Binder design against a Crp/Fnr family transcriptional regulator

The target is a Crp/Fnr family transcriptional regulator from Gammaproteobacteria.

Target sequence: MRLASKEPGSREARRLLDIFERLDEADRRTLLRFAEFLAQSTGAEASVPEARAVPEPKPIPRPPDESVVKAIRRLSDTYFMLDKEPLLNETSSLMAQHVMQGRAAAEVIDELERLFREAYERLLAQGP

Starting minibinder: MSERDRRRRASRREALRLLLAIVRAVVEAIFEGLDSGSDDDEDAILRLLRRLIRAARRILDAA

Here is the predicted structure of the unmutated complex.
């Protein structure tokens, strides 16, 4: 007996293929890269060993002319010790300001650095 | 303002919610520690997001 599933994924898959067929070749390839990116994140499970002291941020320098996507990855690596769930809403808002409202990447990255640094400072303040 | 205009505004808000959810999913994947591999992949993701936003707005305006 199948668990209450009426194959909703097949309906969504048909709709996705219809959209895919209407795209030009460049957009098709970009969509595939995005889908592969999302598929890799599915089922990812973080295992965090217990730590007694708060580790220091990694000394990763900010590159010139950095993209917002690259900056989010860099800051996530820099502040690997942070719980990222509380940062998700504000980080996503900043990304949307860049891609939807045209806010300059450098300004968005400055705000992202402040966001992560302030979260790290809060982590230090709460202590073990 | 016509009934059709009100329905278009409501549909536009739903498309924006979807696009924001897509942006959030991308950020969440980055936080999960995905290895995107190269700067070209990161630029492609950003271009995809912009194209998805433009496409959604065109679809909503046509509805």
């Amino acid at each position: 007996m199948r668990l209450a599933s009426k194959e909703p994924g097949s309906r969504e898959a048909r709709r996705l293929l219809d959209i895919f067929e209407r795209l030009d070749e460049a957009d098709r390839r970009t969509l595939l890269r995005f889908a592969e990116f999302l598929a890799q994140s599915t089922g990812a499970e973080a295992s965090v060993p217990e730590a007694r002291a708060v580790p220091e941020p990694k000394p990763i320098p900010r590159p010139p002319d950095e993209s917002v996507v690259k900056a989010i990855r860099r800051l996530s690596d820099t502040y690997f010790m942070l719980d990222k769930e509380p940062l998700l809403n504000e980080t996503s808002s900043l990304m949307a300001q860049h891609v939807m409202q045209g806010r300059a990447a450098a300004e968005v990255i400055d705000e992202l650095e402040r966001l992560f640094r302030e979260a790290y400072e809060r982590l230090l303040a709460q202590g073990p | 303002m016509s009934e059709r205009d009100r329905r278009r505004r409501a549909s536009r808000r739903e498309a924006l919610r979807l696009l924001l959810a897509i942006v959030r999913a991308v950020v969440e994947a980055i936080f999960e520690g995905l290895d995107s591999g190269s700067d070209d992949d990161e630029d492609a993701i950003l271009r995809l997001l912009r194209r998805l936003i433009r496409a959604a707005r065109r679809i909503l305006d046509a509805a």

All structures here are computed models, and the binding outcomes are predictions drawn from them, not measurements.

Step 1. E32D, S36N and L46F vs. the starting design: predicted to be about equivalent, so the start stays. In the binder's second helix, Phe46 rests against target Val69, which leucine only grazed, but the added contact brings no evident gain. Asp32 and Asn36 have no steady partner.

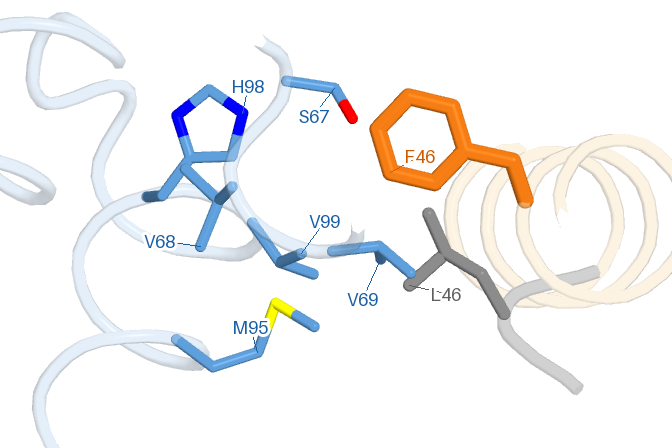
L46F near target Val69, Met95 and Val99, with the old side chain gray, the new one orange and target residues blue. Each close-up shows one of several predicted models, with close polar atoms joined by dashes; some don't hold up in repeat predictions, and the text doesn't count them.

Step 2. Predicted binding after L16R, F31L and R51K: essentially unchanged, and the swaps are dropped. In the first helix, Phe31 sits among target Ile72, Lys84, Leu87, Leu88, Thr91 and Phe116. Leucine loses Leu87 and Thr91 but adds a backbone hydrogen bond to target Ser76, while Arg16 leans on target Met100. This largely hydrophobic pocket seems to tolerate a smaller nonpolar residue.

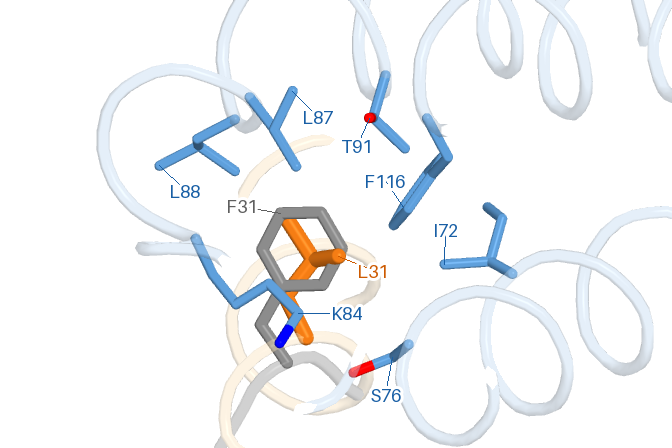
F31L among target Ile72, Lys84, Leu87, Leu88, Thr91 and Phe116.

Step 3. In comparison to the start, the binder carrying D35S, E42L and L46E shows a predicted gain in affinity and becomes the best design so far. Leu42 gives up glutamate's salt bridge to target Arg73 and lies against Val69, Lys70 and Arg73, whose long side chains offer nonpolar surface. Glu46 hydrogen-bonds to target Ser67 and touches Val69, binder Asp43 gains a salt bridge to target Lys70, and Ser35 has no partner. This basic patch may suit a hydrophobic residue with acids nearby.

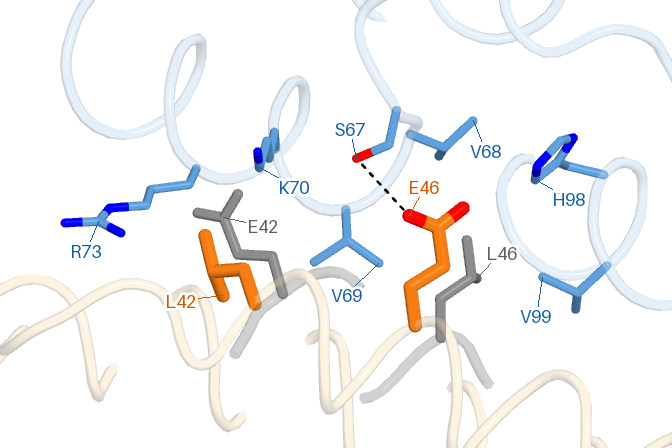
E42L and L46E beside target Ser67, Val69, Lys70 and Arg73.

Step 4. As a variant of the best design so far, the binder with R24K, L34I and E46R is predicted to bind more weakly and is set aside. Lys24 preserves arginine's contacts with target Leu88 and Asn89, and loop residue 34 shifts from target Ser76 to Phe37. Arg46 loses both Ser67 and Val69, a plausible cost of bringing positive charge toward the basic patch.

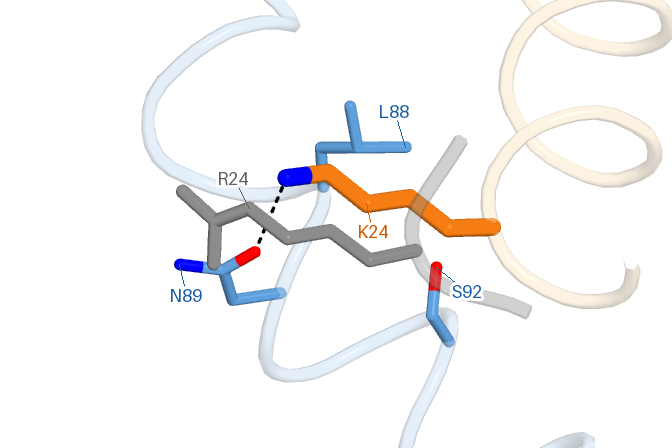
R24K near target Leu88, Asn89 and Ser92.

Step 5. Looking at E3N, R50F and I59Q, the predicted binding verdict is favorable, and all are carried forward. Arg50 had no steady partner, whereas Phe50 lays its ring against target His98 and Val99. Positions 3 and 59 stay off the interface, making the ring the likeliest source of the gain, which comes despite Glu46 losing its bond to target Ser67.

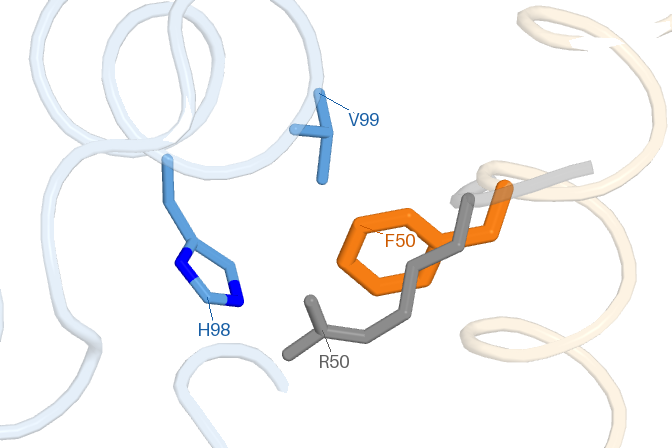
R50F beside target His98 and Val99.

Step 6. L42I and F50L vs. the best design so far: weaker in prediction, and not kept. Ile42 meets the same target residues as leucine. Leu50 holds target Val99 but loses His98, which suggests that the ring's reach matters, although binder Phe31 also slips away from target Ser76.

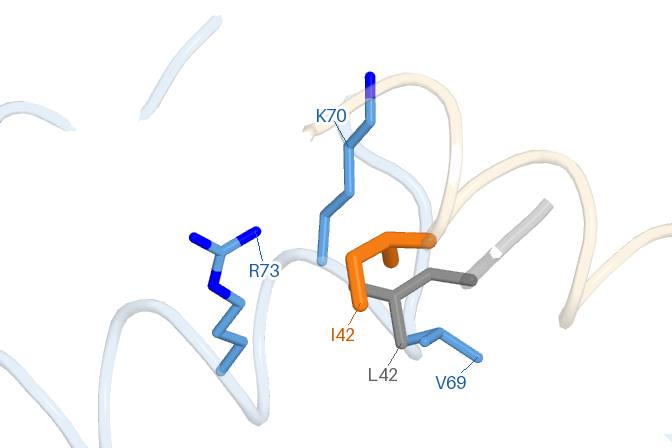
L42I beside target Val69, Lys70 and Arg73.

Step 7. Predicted binding after V27I, E32L and E46D: reduced, so the swaps are dropped. Ile27 adds target Ile72 and Met95 to valine's contacts with Leu88, Thr91 and Ser92, and Leu32 reaches target Ser41. However, binder Val23 loses target Ser92 and Ala96, perhaps because the extra bulk shifts the first helix. The shorter Asp46 only brushes target Val69.

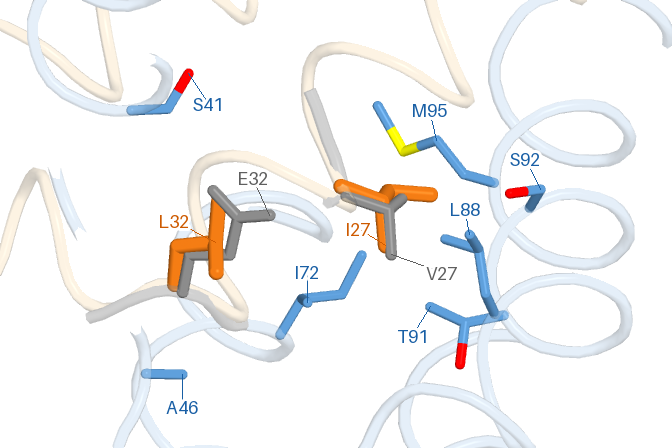
V27I and E32L with target Ser41, Ile72, Leu88, Thr91, Ser92 and Met95.

Step 8. In comparison to the best design so far, the binder carrying E28Q and S35V shows no real change in predicted affinity and is not adopted. Gln28 touches target Leu88 as glutamate did, so the charge seems dispensable. Val35 only skims target Arg73, and binder contacts with target Phe34 and Phe37 thin out at no evident cost.

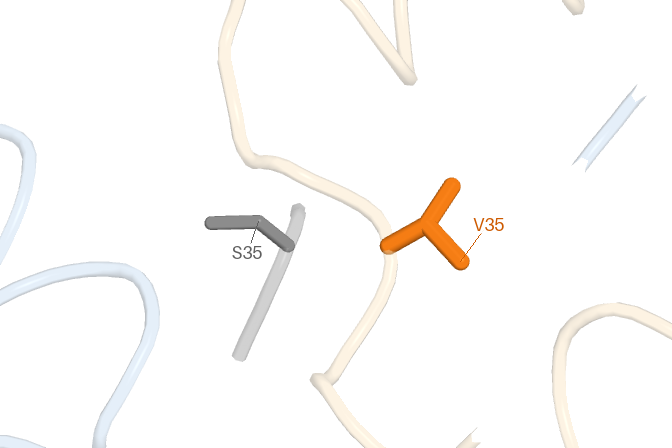
S35V, with the old binder laid onto the new pose and no target residue close enough to draw.

Step 9. As a variant of the best design so far, the binder with V23Y, A25I and F31E is predicted to bind far more weakly and is discarded. No reliable bound arrangement emerges, so only the old contacts offer clues. Glu31 would bury a charge in the hydrophobic pocket, and Tyr23 could crowd target Ser92, Met95 and Ala96, where valine fits. Ala25 was only at the fringe of target Leu38.

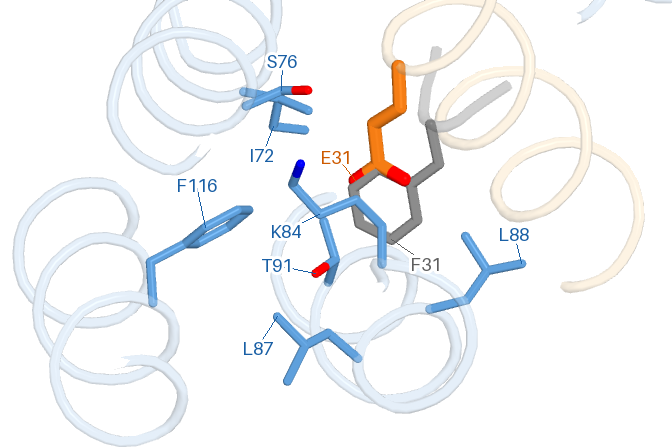
F31E with target Ile72, Lys84, Leu87, Leu88, Thr91 and Phe116.

Step 10. Looking at L19V, F31Y and L42E, the predicted verdict is strongly unfavorable, and none is kept. The model cannot place this binder with confidence. Tyr31 would push a hydroxyl into the pocket, and Val19 may fall short of target Met100. Glu42 restores a residue the starting design accommodated, so it seems unlikely to explain the collapse alone.

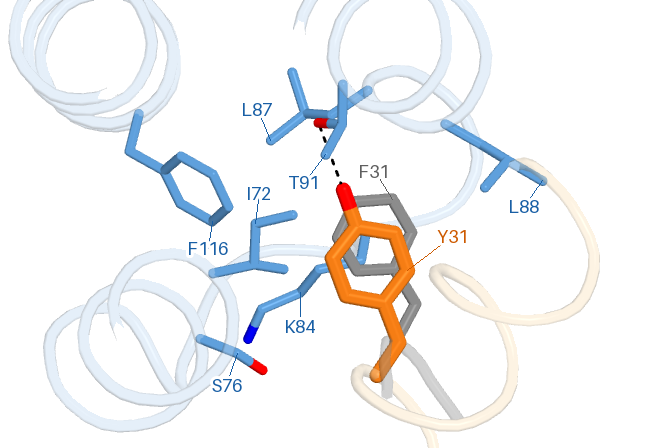
F31Y with target Ile72, Ser76, Leu87, Leu88 and Phe116.

Step 11. V27D, I30Y and A44H vs. the best design so far: far weaker in prediction, with no dependable complex, and discarded. Asp27 would put a charge where valine meets target Leu88 and Thr91. Tyr30 and His44 add bulk where isoleucine fits against target Ile72 and Arg73, and alanine against target Arg33. Any of these could be responsible.

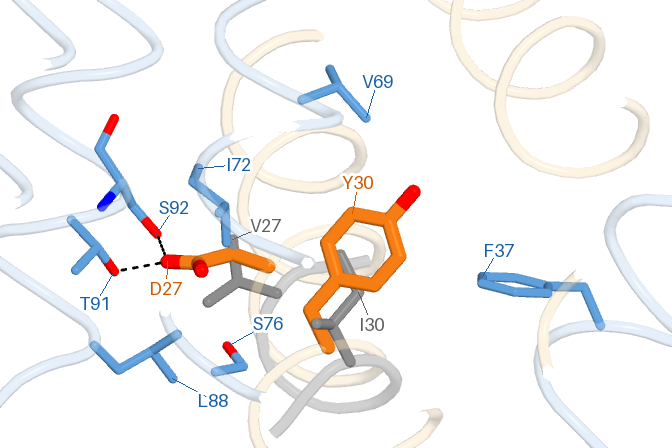
V27D and I30Y near target Phe37, Ile72, Leu88, Thr91 and Ser92.

Step 12. Predicted binding after L20M and L34G: improved, and both are carried forward. The longer, flexible Met20 keeps target Met100 and also reaches Ala96, while binder Arg57 comes against Met100. Gly34 makes only glancing contact with target Arg73 and Asp77, but may let the loop turn more easily. Their shares of the gain cannot be separated.

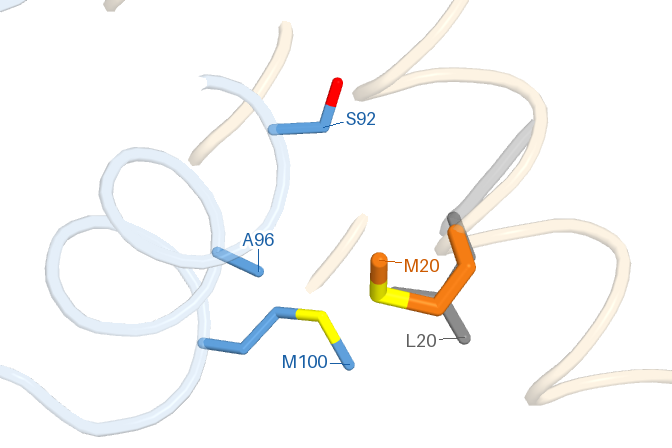
L20M beside target Ser92, Ala96 and Met100.

Step 13. In comparison to the best design so far, the binder carrying E28L and I53V shows a predicted gain in affinity and takes its place. Leu28 touches target Leu88 as before, and Val53 retains target Val99 and Met100, while binder Arg57 no longer rests on Met100. The contacts do not explain the gain, though leucine is a more natural neighbor for Leu88 than an acid.

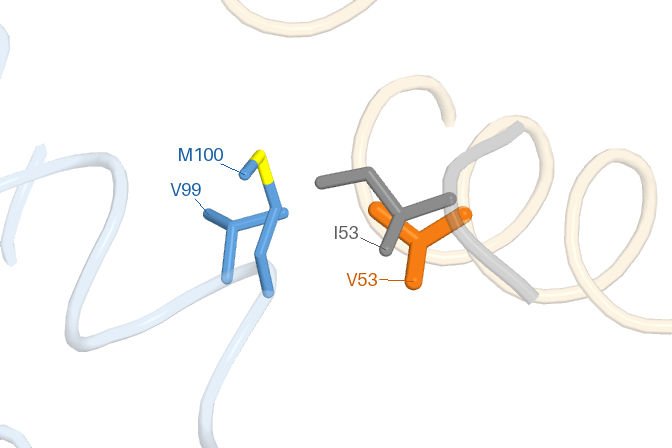
I53V beside target Val99 and Met100.

Step 14. As a variant of the best design so far, the binder with L19I, R24E and I45L is expected to bind more weakly and is set aside. Glu24 still touches target Leu88 but loses the hydrogen bond to Asn89 that both arginine and lysine made, a possible cause. Ile19 keeps target Met100 and Leu45 keeps target Phe34 and Phe37, though binder Leu42 loses Phe37.

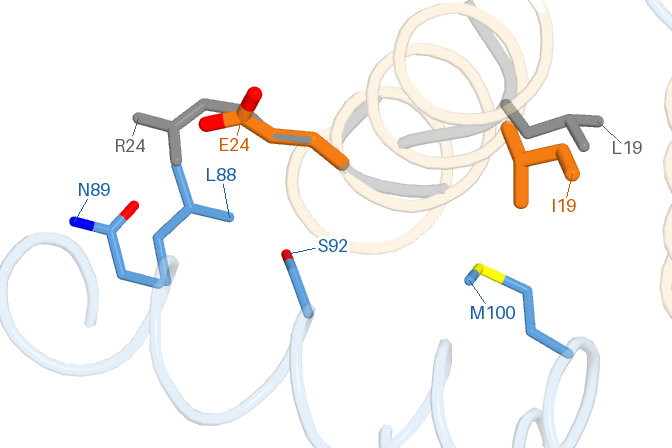
R24E and L19I near target Leu88, Asn89, Ser92 and Met100.

Step 15. Looking at R24P and I30V, the predicted verdict is unfavorable, and neither is kept. Pro24 trades target Leu88 and Asn89 for Ser92. Proline may also distort the first helix, since binder Met20, Leu28 and Phe31 lose target Ala96, Leu88 and Ser76, respectively. Val30 meets target Ile72 and Arg73 with less surface than isoleucine offers.

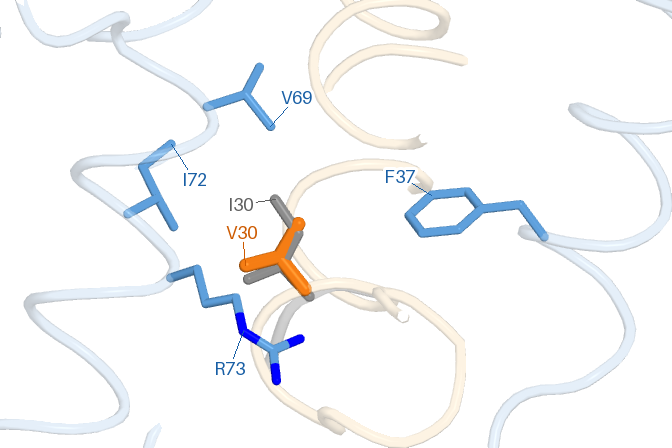
I30V near target Phe37, Val69, Ile72 and Arg73.

Step 16. L19I and I30T vs. the best design so far: predicted to be weaker, and dropped. Ile19 again touches target Met100. Thr30 keeps target Ile72 and Arg73 but brings a hydroxyl to a mostly nonpolar contact, and binder Phe31 loses target Ser76. L19I also appears in step 14, so either swap could carry the cost.

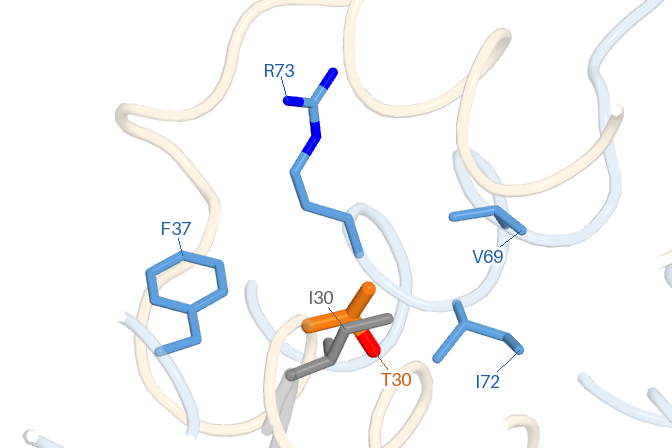
I30T near target Phe37, Val69, Ile72 and Arg73.

The best design overall comes from step 13 and is predicted to bind far better than the start, with a confidently modeled interface. It carries E3N, L20M, E28L, L34G, D35S, E42L, L46E, R50F, I53V and I59Q.

Final minibinder: MSNRDRRRRASRREALRLLMAIVRAVVLAIFEGGSSGSDDDLDAIERLLFRLVRAARRQLDAA

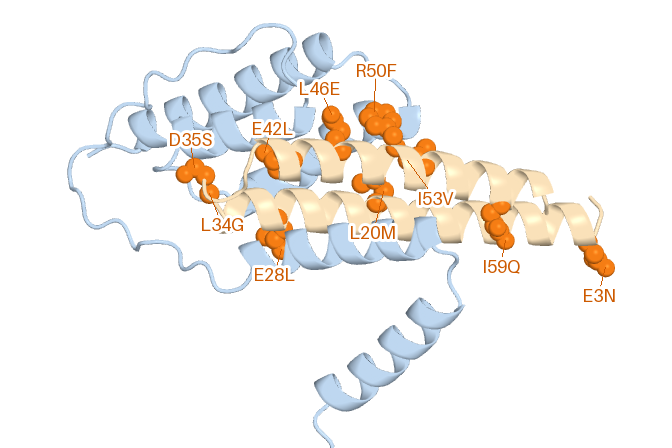
The final complex, with the target pale blue, the binder pale orange and side chains that differ from the start as orange spheres.

The predictions favor a broad hydrophobic face on both binder helices, although every swap was tested alongside others. On the first helix, Phe31 fills the pocket around target Ile72, Leu87, Leu88 and Phe116, with leucine tolerated. Valines at 23 and 27 and isoleucine at 30 flank it, Leu28 covers target Leu88, and Leu19 and Met20 meet target Met100. On the second helix, the models favor Leu42 against target Lys70 and Arg73, an aromatic ring at 50 against His98 and Val99, and Val53 beside it, while Ile45 and Leu48 cover target Phe34.

The favored polar residues are Arg24, bonded to target Asn89, Asp39 and Asp43, paired with target Arg73 and Lys70, and Glu46, which reaches the backbone of target Val68. The predictions argue against charged or hydroxyl-bearing side chains at 27, 30 and 31, extra bulk at 23, 27 and 30, proline or an acid at 24, and a positive or shortened side chain at 46.